The target is an aminoglycoside phosphotransferase from Streptosporangiaceae, possibly one domain of it; enzymes of this family inactivate aminoglycoside antibiotics by phosphorylating them. Every structure and binding outcome described here comes from a model; none has been measured.

Target sequence: MVAGWAAFEYMPGTEGPAGEWAALVAAGRAFHRALRHLPRPDLLDRRHHQWAVADRIAWGEPAPVGSADVGGLLERLQSIRCPVDAPSQLVHGDLTGNVLFHPGLPPAVIDFSPYWRPVGYADAIIVTDGLLYHDATPALIEEVLPGRDGPQMLIRAIIFRLMALAIHKGPGGTLPQDELAHFARVTHLAEQAAAHHAP

The binder is a nanobody, a single antibody domain that reaches its target mainly through three loops, CDR1 to CDR3. Residues are numbered sequentially along each chain as shown.

Starting nanobody: QVQLVESGGGLVQPGGSLRLSCAASGSLSSLSIVGWYRQAPGEQRESVASMKGFYDFNYADSVKGRFTISRDNAKNTVALQMNSLKPEDTAVYYCHAVTRTILGVTNYWGQGTQVTVSS

Modelled complex:
Amino acid sequence: MVAGWAAFEYMPGTEGPAGEWAALVAAGRAFHRALRHLPRPDLLDRRHHQWAVADRIAWGEPAPVGSADVGGLLERLQSIRCPVDAPSQLVHGDLTGNVLFHPGLPPAVIDFSPYWRPVGYADAIIVTDGLLYHDATPALIEEVLPGRDGPQMLIRAIIFRLMALAIHKGPGGTLPQDELAHFARVTHLAEQAAAHHAP
Amino acid sequence: QVQLVESGGGLVQPGGSLRLSCAASGSLSSLSIVGWYRQAPGEQRESVASMKGFYDFNYADSVKGRFTISRDNAKNTVALQMNSLKPEDTAVYYCHAVTRTILGVTNYWGQGTQVTVSS
């Protein structure tokens, strides 16, 4: 039994009208509003896979000894990460490619990847994916992640994606040079965004 | 319509290496799943390696540690690096891509490229 899936063809294929990213973010925010009263699931504490570990690193835990070398990018991101006050709730940490659109139907959110974090972090993961792999322009940062907390959510989303790959690659490994270049560019954009919003 | 074109197949000795590449005609930047299948004579087609998005990788047990799937973002291509090749890796290798919609799943297949591992 398979529902149709074409999120990449309809959403991030080319940098189209800003509405395509806006539609993805809006669908995610509506999904999160529906979840906002749910209690924190206990199962989140028992997860130890690379995405769960990467999420914890993004939010302050040290990186494990067994992760691949990431060229100093983690240290750069950690050096500009500041506390945020945004409340946490149940969020989908992998919305890019997992929201299906069809004219005349409401968006369908699939392959739920649960985390207990601010909604802005889930928004920032979308922005990070767009910047890394889907030709989104840097303007997307201010459009989706305004204000002082926006860059801080972006920093965490970059750490999340970077460290999940590094943990999967394992000790003694390195990410491919073109992957490191993508993350370096997006890290630079996050540094610029954080500096713009500094007091 | 998306067309997938494989290259890089050929004849190689056991222990050797090959790199397969798959180029798309048309827009593939939004394809949700890309990968490689293979089919040996008289056998069913089997998944070899796949990527969902850019972060989620899956490999057949028989190829783990020897084969690596990757994407070249600048060229909109998918590659399969095959190391330590064995005679049992002999097969036609097919590039595969999937789009998903609310209405269904569409599969795209290349024509296949022959890989032969023989002394």
């Amino acid at each position: 039994m398979v529902a149709g899936w074409a999120a990449f063809e309809y959403m991030p294929g080319t940098e189209g009208p800003a509405g395509e990213w806006a539609a993805l973010v809006a669908a995610g925010r509506a999904f999160h509003r529906a979840l906002r009263h749910l209690p924190r699931p206990d199962l989140l504490d028992r997860r130890h896979h690379q995405w769960a570990v990467a999420d914890r690193i993004a939010w302050g835990e040290p990186a494990p000894v067994g992760s691949a070398d990431v060229g100093g990018l983690l240290e750069r991101l950690q050096s500009i990460r500041c506390p945020v006050d945004a409340p946490s709730q149940l969020v989908h940490g992998d919305l890019t490619g997992n929201v299906l659109f069809h004219p005349g139907l409401p968006p369908a959110v699939i392959d739920f990847s649960p985390y207990w974090r601010p909604v802005g972090y889930a928004d920032a993961i979308i922005v990070t994916d767009g910047l890394l792999y889907h030709d989104a322009t840097p303007a997307l940062i201010e459009e989706v992640l305004p204000g002082r907390d926006g860059p801080q959510m972006l920093i965490r989303a970059i750490i999340f994606r970077l460290m999940a790959l590094a943990i999967h690659k394992g000790p003694g490994g390195t990410l491919p040079q073109d992957e490191l270049a993508h993350f370096a560019r997006v890290t630079h954009l996050a540094e610029q965004a954080a500096a713009h919003h500094a007091p | 319509q998306v067309q997938l074109v494989e290259s890089g197949g050929g004849l190689v000795q056991p222990g050797g290496s090959l790199r397969l590449s798959c180029a798309a005609s048309g827009s593939l930047s939004s394809l949700s799943i890309v990968g490689w299948y293979r089919q040996a004579p008289g056998e069913q087609r089997e998944s070899v390696a796949s990527m969902k998005g850019f972060y989620d990788f899956n490999y057949a047990d028989s190829v783990k540690g020897r084969f690596t799937i990757s994407r070249d973002n600048a060229k909109n291509t998918v590659a399969l690096q095959m190391n330590s090749l064995k005679p049992e890796d002999t097969a036609v290798y097919y590039c595969h891509a999937v789009t998903r919609t609310i209405l269904g799943v569409t599969n795209y297949w290349g024509q296949g490229t022959q890989v032969t591992v023989s002394s």

In the starting model, CDR2 and CDR3 do most of the work. From CDR2, K52 hydrogen-bonds the target's N98 and forms a salt bridge with its D111. F54 packs against the target's Y133, while Y55 hydrogen-bonds D129 and packs on D129, Y133, R161 and L165. From CDR3, R100 also pairs with D111 and hydrogen-bonds the backbone of G97. Beside it, T101 packs on W5, I102 on L100, H102 and L105, and L103 on H102. The site thus combines an acidic spot with greasy and aromatic surfaces. This design is the first running best.

The first variant is L31→V/K52→H/R100→L. L31, in CDR1, has no steady target contact; K52 and R100 both pair with the target's D111. Predicted affinity for the target after these replacements: much reduced. The model gives no dependable placement for the complex. Losing two firmly positive side chains near D111 may be the reason, though the three replacements cannot be separated. The starting design remains the running best.

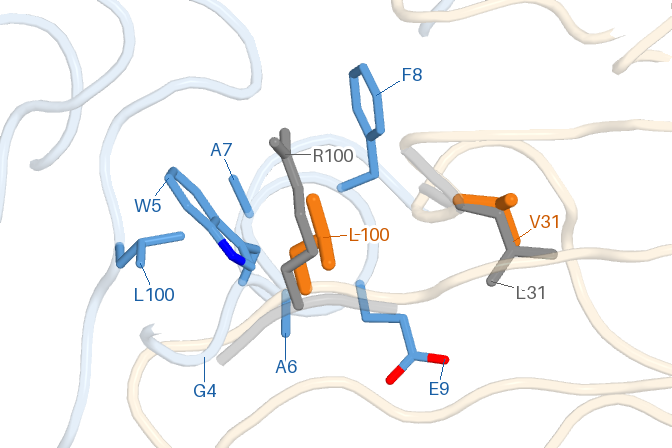
Close-up of R100→L and L31→V, laid onto the earlier pose, near the target's W5, F8 and L100, with old side chains gray, new ones orange and target residues blue. Each close-up shows one of several predicted models, with close polar atoms joined by dashes; the description keeps to bonds found in a majority of the models.

Next comes S29→F/F57→A. S29, in CDR1, lightly touches the target's F8, and F57, in CDR2, grazes L165 and H168. The variant is thought to leave this binder far less able to bind the target, and its pose cannot be trusted. Alanine offers much less surface than phenylalanine, which may matter at 57, but the new bulk at 29 arrives with it. Neither replacement is kept.

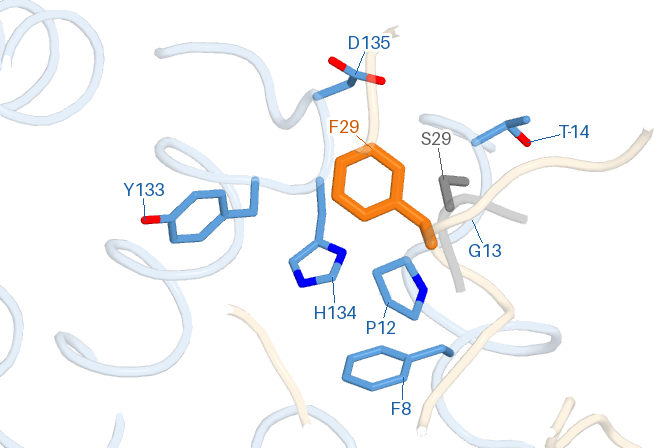
Close-up of S29→F, laid onto the earlier pose, near the target's F8, Y133 and H134.

The variant F57→Q/R100→F/Y108→R changes the same F57, the D111-pairing R100, and Y108, a CDR3 residue without steady target contact. In silico, this combination should lower affinity for the target by a wide margin. No reliable pose emerges. Phenylalanine cannot supply arginine's charge, a likely part of the loss, but the other two replacements may contribute. The starting design still stands.

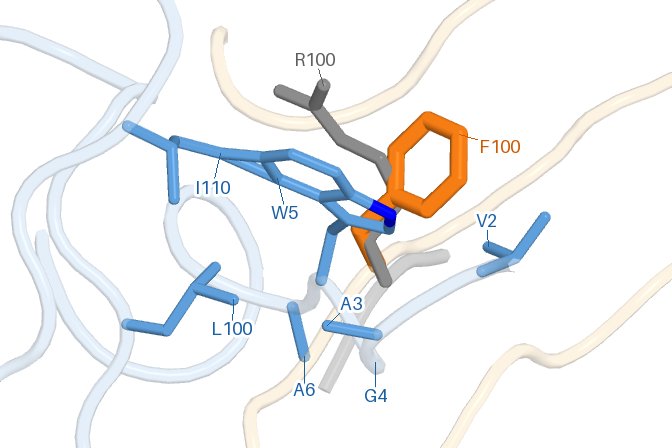
Close-up of R100→F, laid onto the earlier pose, near the target's W5, L100 and I110.

I102→Y is a single replacement in CDR3, where I102 packs on the target's L100, H102 and L105. With it, this binder is predicted to bind more strongly than the running best. Y102 keeps those contacts, adds F101 and A108, and hydrogen-bonds the backbone of P106. The pose shifts, and Y55 gains L132. Tyrosine probably suits this spot because it joins a broad aromatic ring to a polar hydroxyl. Y102 is carried forward.

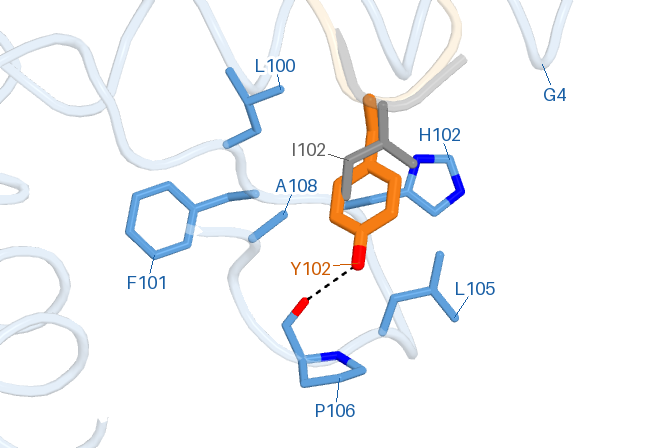
Close-up of I102→Y near the target's L100, F101, H102, L105, P106 and A108.

R100→V follows. In the new running best, R100 hydrogen-bonds the target's N98 and the backbone of G97, and keeps its salt bridge with D111. The variant is predicted to bind the target far more loosely. V100 only brushes L100 and I110, the pose shifts, and F54 and Y55 lose their contacts with H134 and L132. A short, uncharged side chain can replace neither the salt bridge nor the hydrogen bonds, which probably explains the drop. R100 stays.

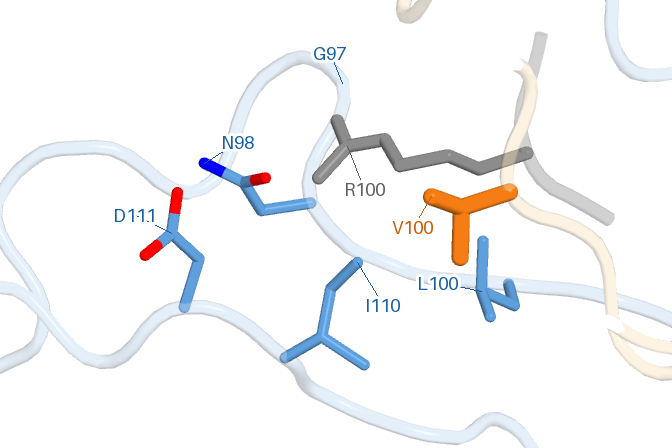
Close-up of R100→V near the target's G97, N98, L100, I110 and D111.

L103→W also lies in CDR3, where L103 lightly touches the target's W5 and H102. Predicted affinity for the target after the replacement: essentially unchanged. W103 packs more firmly on H102, but F54 loses H134, so the larger ring's gain may be offset elsewhere. L103 is retained.

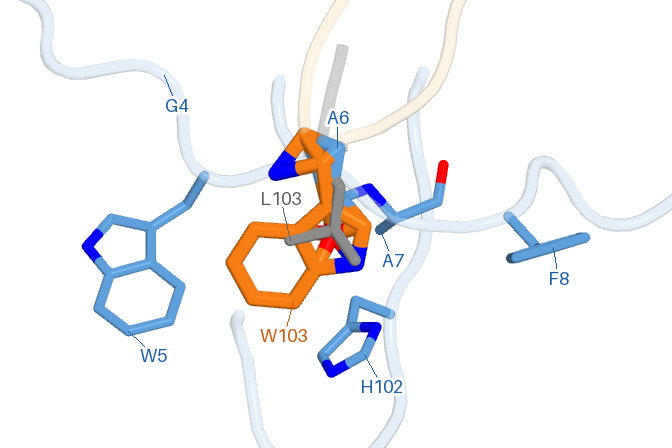
Close-up of L103→W near the target's W5, F8 and H102.

R100→L/L103→Y joins two CDR3 positions, the charged R100 and the lightly engaged L103. The variant is thought to leave this binder less able to bind the target. L100 packs on the target's own L100, and Y103 packs on H102, but the polar contacts of R100 vanish and Y55 loses L132. Added greasy contact apparently does not repay the missing charge, although the pair cannot be fully untangled. Both replacements are dropped.

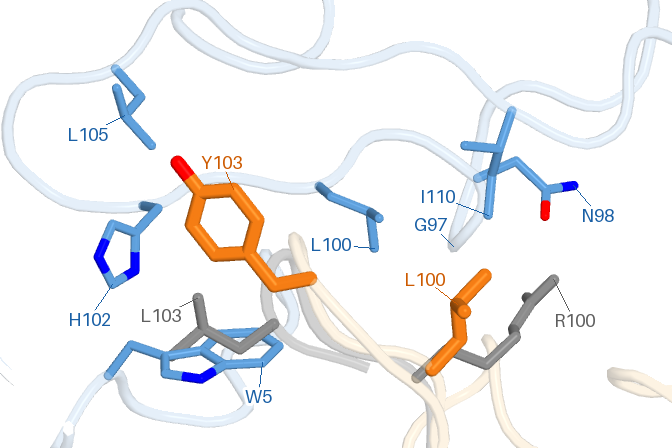
Close-up of R100→L and L103→Y near the target's G97, N98, L100 and H102.

F54→S alters CDR2, where F54 packs on the target's Y133 and H134. In silico, this replacement should greatly lower affinity for the target. The model no longer settles on a credible pose. Serine is small and polar, so it probably cannot cover the surface that the phenylalanine ring does. F54 remains.

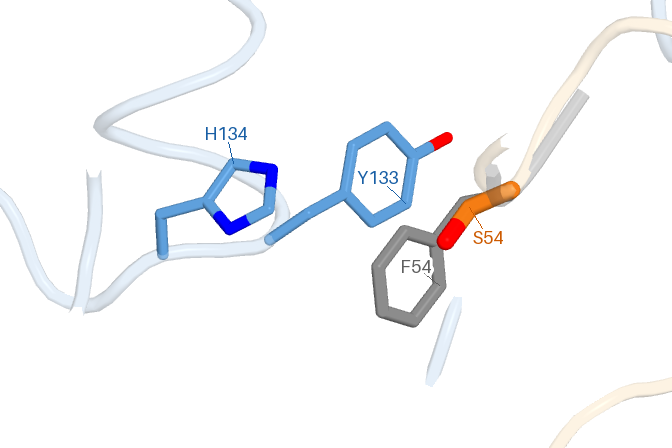
Close-up of F54→S near the target's Y133 and H134.

The variant S32→N/Y55→Q spans two loops. S32, in CDR1, has no steady target contact; Y55, in CDR2, hydrogen-bonds D129 and packs on D129, L132, Y133, R161 and L165. This binder is predicted to bind more strongly than the running best. N32 hydrogen-bonds the backbone of G97, while Q55 hydrogen-bonds Y133 and the backbone of R161 and still packs on R161 and L165. The pose shifts, and F54 loses H134. Polar, uncharged amides may suit both places, but the gain belongs to the pair. Both replacements are carried forward.

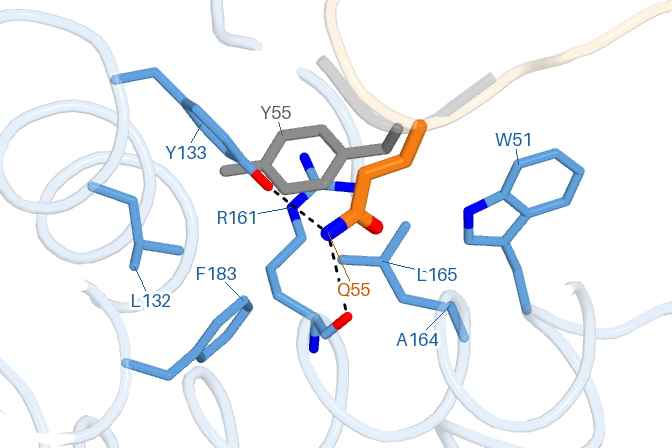
Close-up of Y55→Q near the target's L132, Y133, R161 and L165.

Q55→L/R100→S changes the new Q55 along with R100, which now hydrogen-bonds N98, packs on I110 and pairs with D111. The variant is predicted to bind the target far more loosely, with no pose worth relying on. Leucine cannot hydrogen-bond through its side chain and serine carries no charge; either loss could contribute. The running best keeps Q55 and R100.

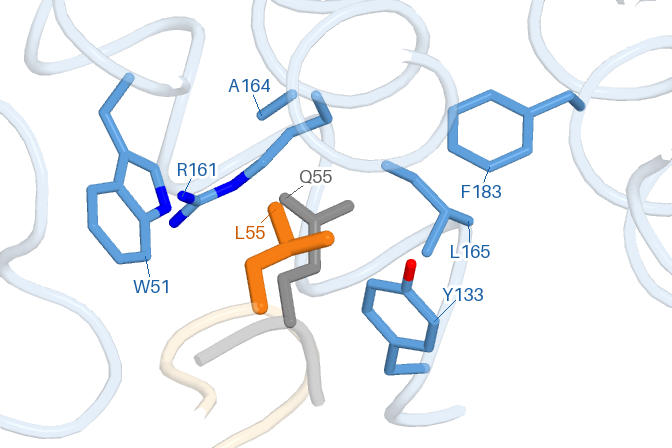
Close-up of Q55→L near the target's Y133, R161 and L165.

F57→G acts alone in CDR2, where F57 now packs on the target's L165 and H168. Predicted affinity for the target after this replacement: sharply reduced. The pose becomes unreliable. Glycine has no side chain to fill the space, and its flexibility may also unsettle the loop. F57 is kept.

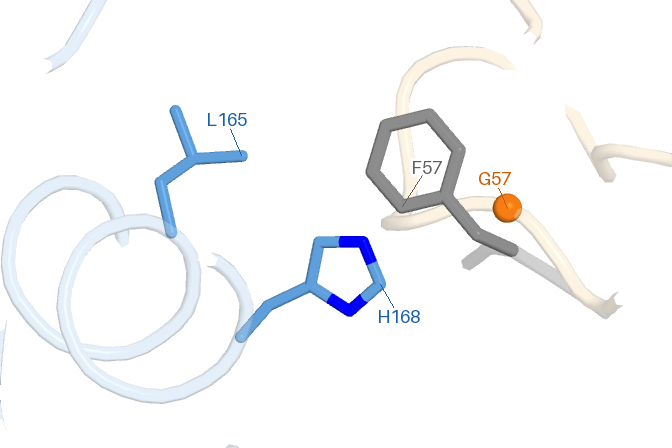
Close-up of F57→G, laid onto the earlier pose, near the target's L165 and H168.

S30→K/Y102→I pairs a CDR1 residue that grazes the target's E9 with the tyrosine packed among L100, F101, H102, L105 and A108 and bonded to the backbone of P106. The variant is thought to leave this binder less able to bind the target. K30 makes no steady contact, and I102 barely reaches H102. Isoleucine lacks both ring and hydroxyl, a plausible cause, though K30 may share in it. Neither is adopted.

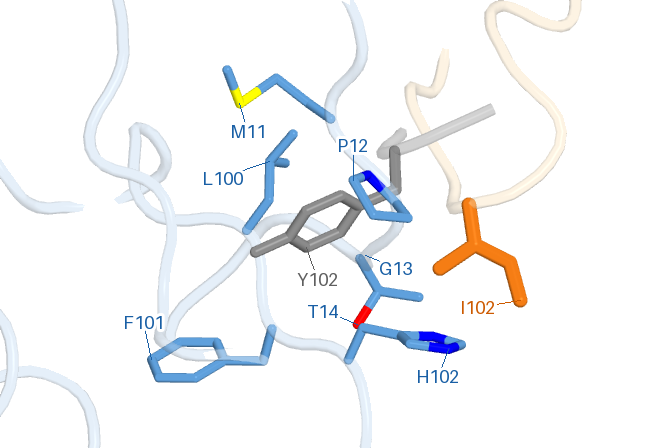
Close-up of Y102→I near the target's M11, L100, F101 and H102.

Y102→I then appears by itself, removing the same ring and hydroxyl. In silico, it should lower affinity for the target. I102 packs on F8 instead of the L100 to A108 surface. With no companion replacement, this loss can be assigned to position 102, and it mirrors the earlier gain from tyrosine. Y102 stays.

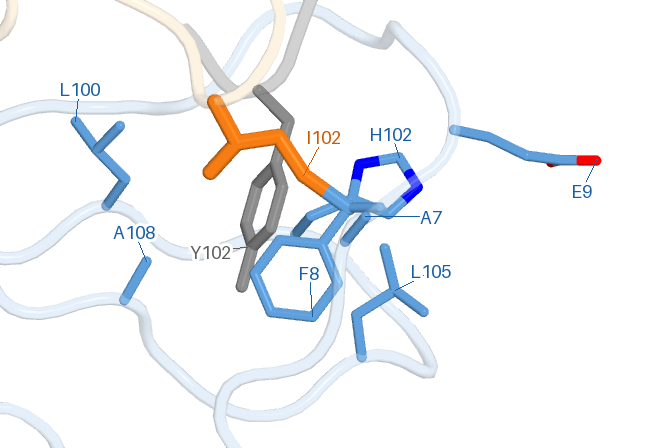
Close-up of Y102→I near the target's F8, L100, H102, L105 and A108.

The variant S29→H/T99→V/V105→T touches the edges of the interface. S29 grazes the target's T14; T99 and V105, both in CDR3, have no steady target contact. This binder is predicted to bind more strongly than the running best. H29 lightly touches M11 and E20, V99 and T105 still make no steady contact, and F54 regains H134 as the pose shifts. These contacts do not clearly explain the gain, which cannot be credited to any one replacement. All three are carried forward.

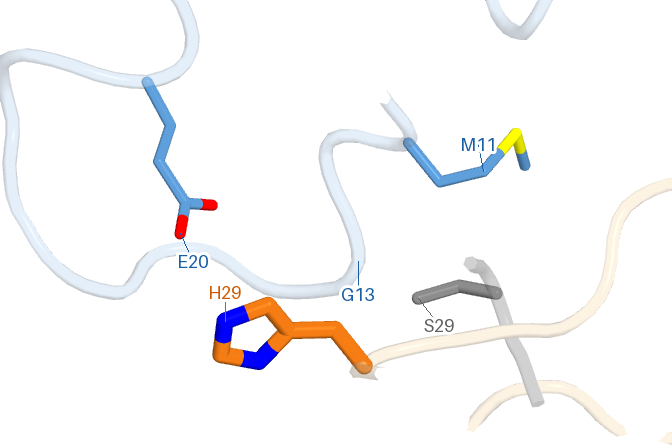
Close-up of S29→H, with the old binder laid onto the new pose, near the target's M11, G13 and E20.

Q55→S/F57→S/L103→I affects the hydrogen-bonding Q55, F57 on H168, and L103, now without steady contact. The variant is predicted to bind the target much more loosely, and its pose is not dependable. Two shortened CDR2 side chains may leave part of the surface uncovered, but the three effects are mixed. None is retained.

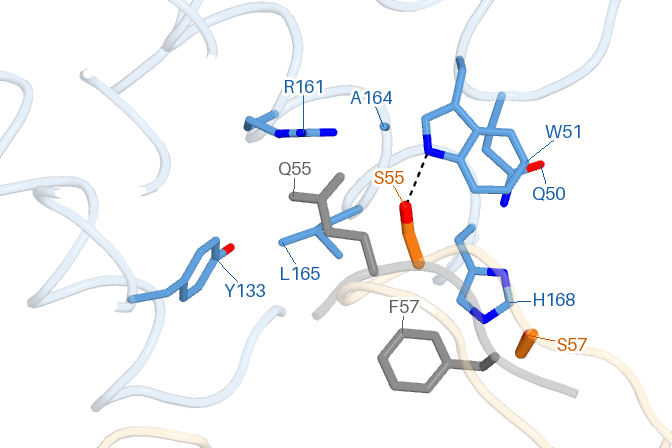
Close-up of Q55→S and F57→S near the target's Y133, R161, L165 and H168.

R100→M replaces the arginine that contacts G97, N98, I110 and D111. Predicted affinity for the target after the change: far lower. M100 still packs on I110, and K52 now packs on D111, but the polar bonds of R100 are gone. Methionine has length without charge, which suggests that reach alone is not enough. R100 remains.

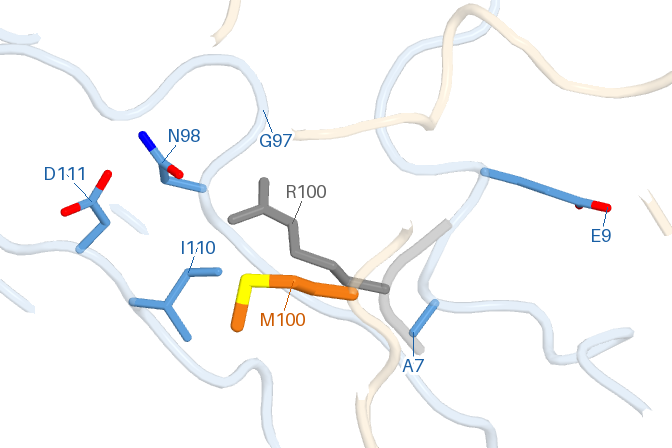
Close-up of R100→M near the target's G97, N98, I110 and D111.

Q55→E changes the CDR2 residue that hydrogen-bonds Y133 and the backbone of R161. The variant is thought to leave this binder far less able to bind the target, and the model finds no convincing pose. Glutamate is close to glutamine in size but negatively charged, so the charge is the likelier problem, perhaps through repulsion from nearby D129. Q55 is kept.

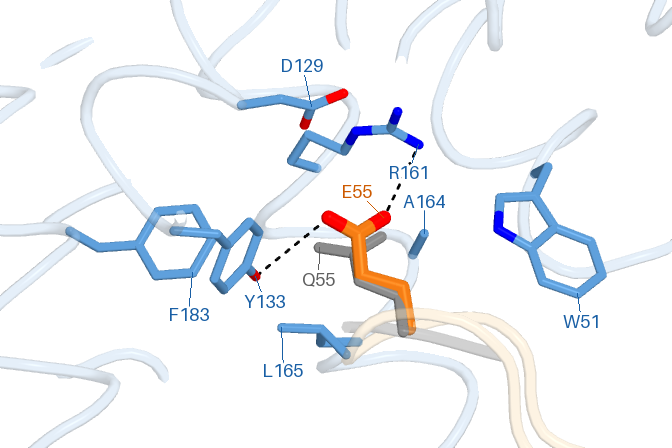
Close-up of Q55→E near the target's D129, Y133, R161 and L165.

F54→I/R100→W/Y102→I alters three contact residues: F54 on Y133 and H134, R100 at D111, and Y102 on the L100 to A108 surface. In silico, the combination should lower affinity for the target severely. No trustworthy pose results. It removes a positive charge and two aromatic rings, any of which could matter. The running best is unchanged.

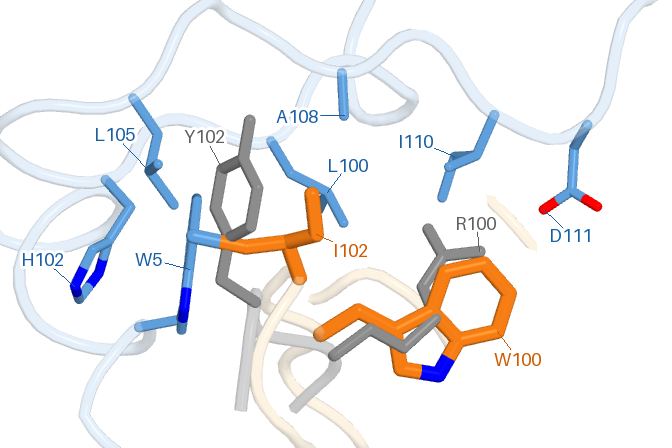
Close-up of Y102→I and R100→W near the target's L100, H102, I110 and D111.

The overall best is therefore the variant that added H29, V99 and T105 to a binder already carrying Y102, N32 and Q55. It is predicted to bind far more strongly than the starting design, with a confidently modelled interface.

Final nanobody: QVQLVESGGGLVQPGGSLRLSCAASGSLHSLNIVGWYRQAPGEQRESVASMKGFQDFNYADSVKGRFTISRDNAKNTVALQMNSLKPEDTAVYYCHAVVRTYLGTTNYWGQGTQVTVSS

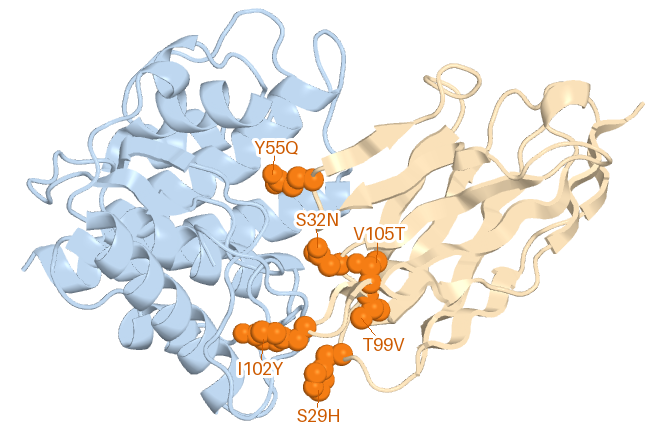
The whole final complex, with the target pale blue, the binder pale orange, and side chains that differ from the start shown as orange spheres.

For this target, the predictions favor a positive charge facing D111. R100 is the clearest case: valine or methionine alone costs a great deal, and every combination lacking this arginine also does worse. K52 points to the same acid, but it was replaced only alongside others, so its own weight is uncertain. At 102 the predictions favor tyrosine over isoleucine, which is worse both alone and in company. At 54 and 57 they favor phenylalanine, against Y133 and H134 and against H168 respectively; serine at 54 and glycine at 57 are each very damaging alone.

Position 55 appears to want a polar, uncharged side chain able to hydrogen-bond near Y133 and R161. Glutamate is clearly disfavored there, while the doubts about leucine and serine rest on combinations, as does glutamine's advantage over tyrosine. Position 103 seems more forgiving, since tryptophan changes little. The benefit of H29, V99 and T105 remains shared and unexplained. Above all, the predictions advise against trading the arginine's charge for greasy bulk, or the CDR2 aromatic rings for small side chains.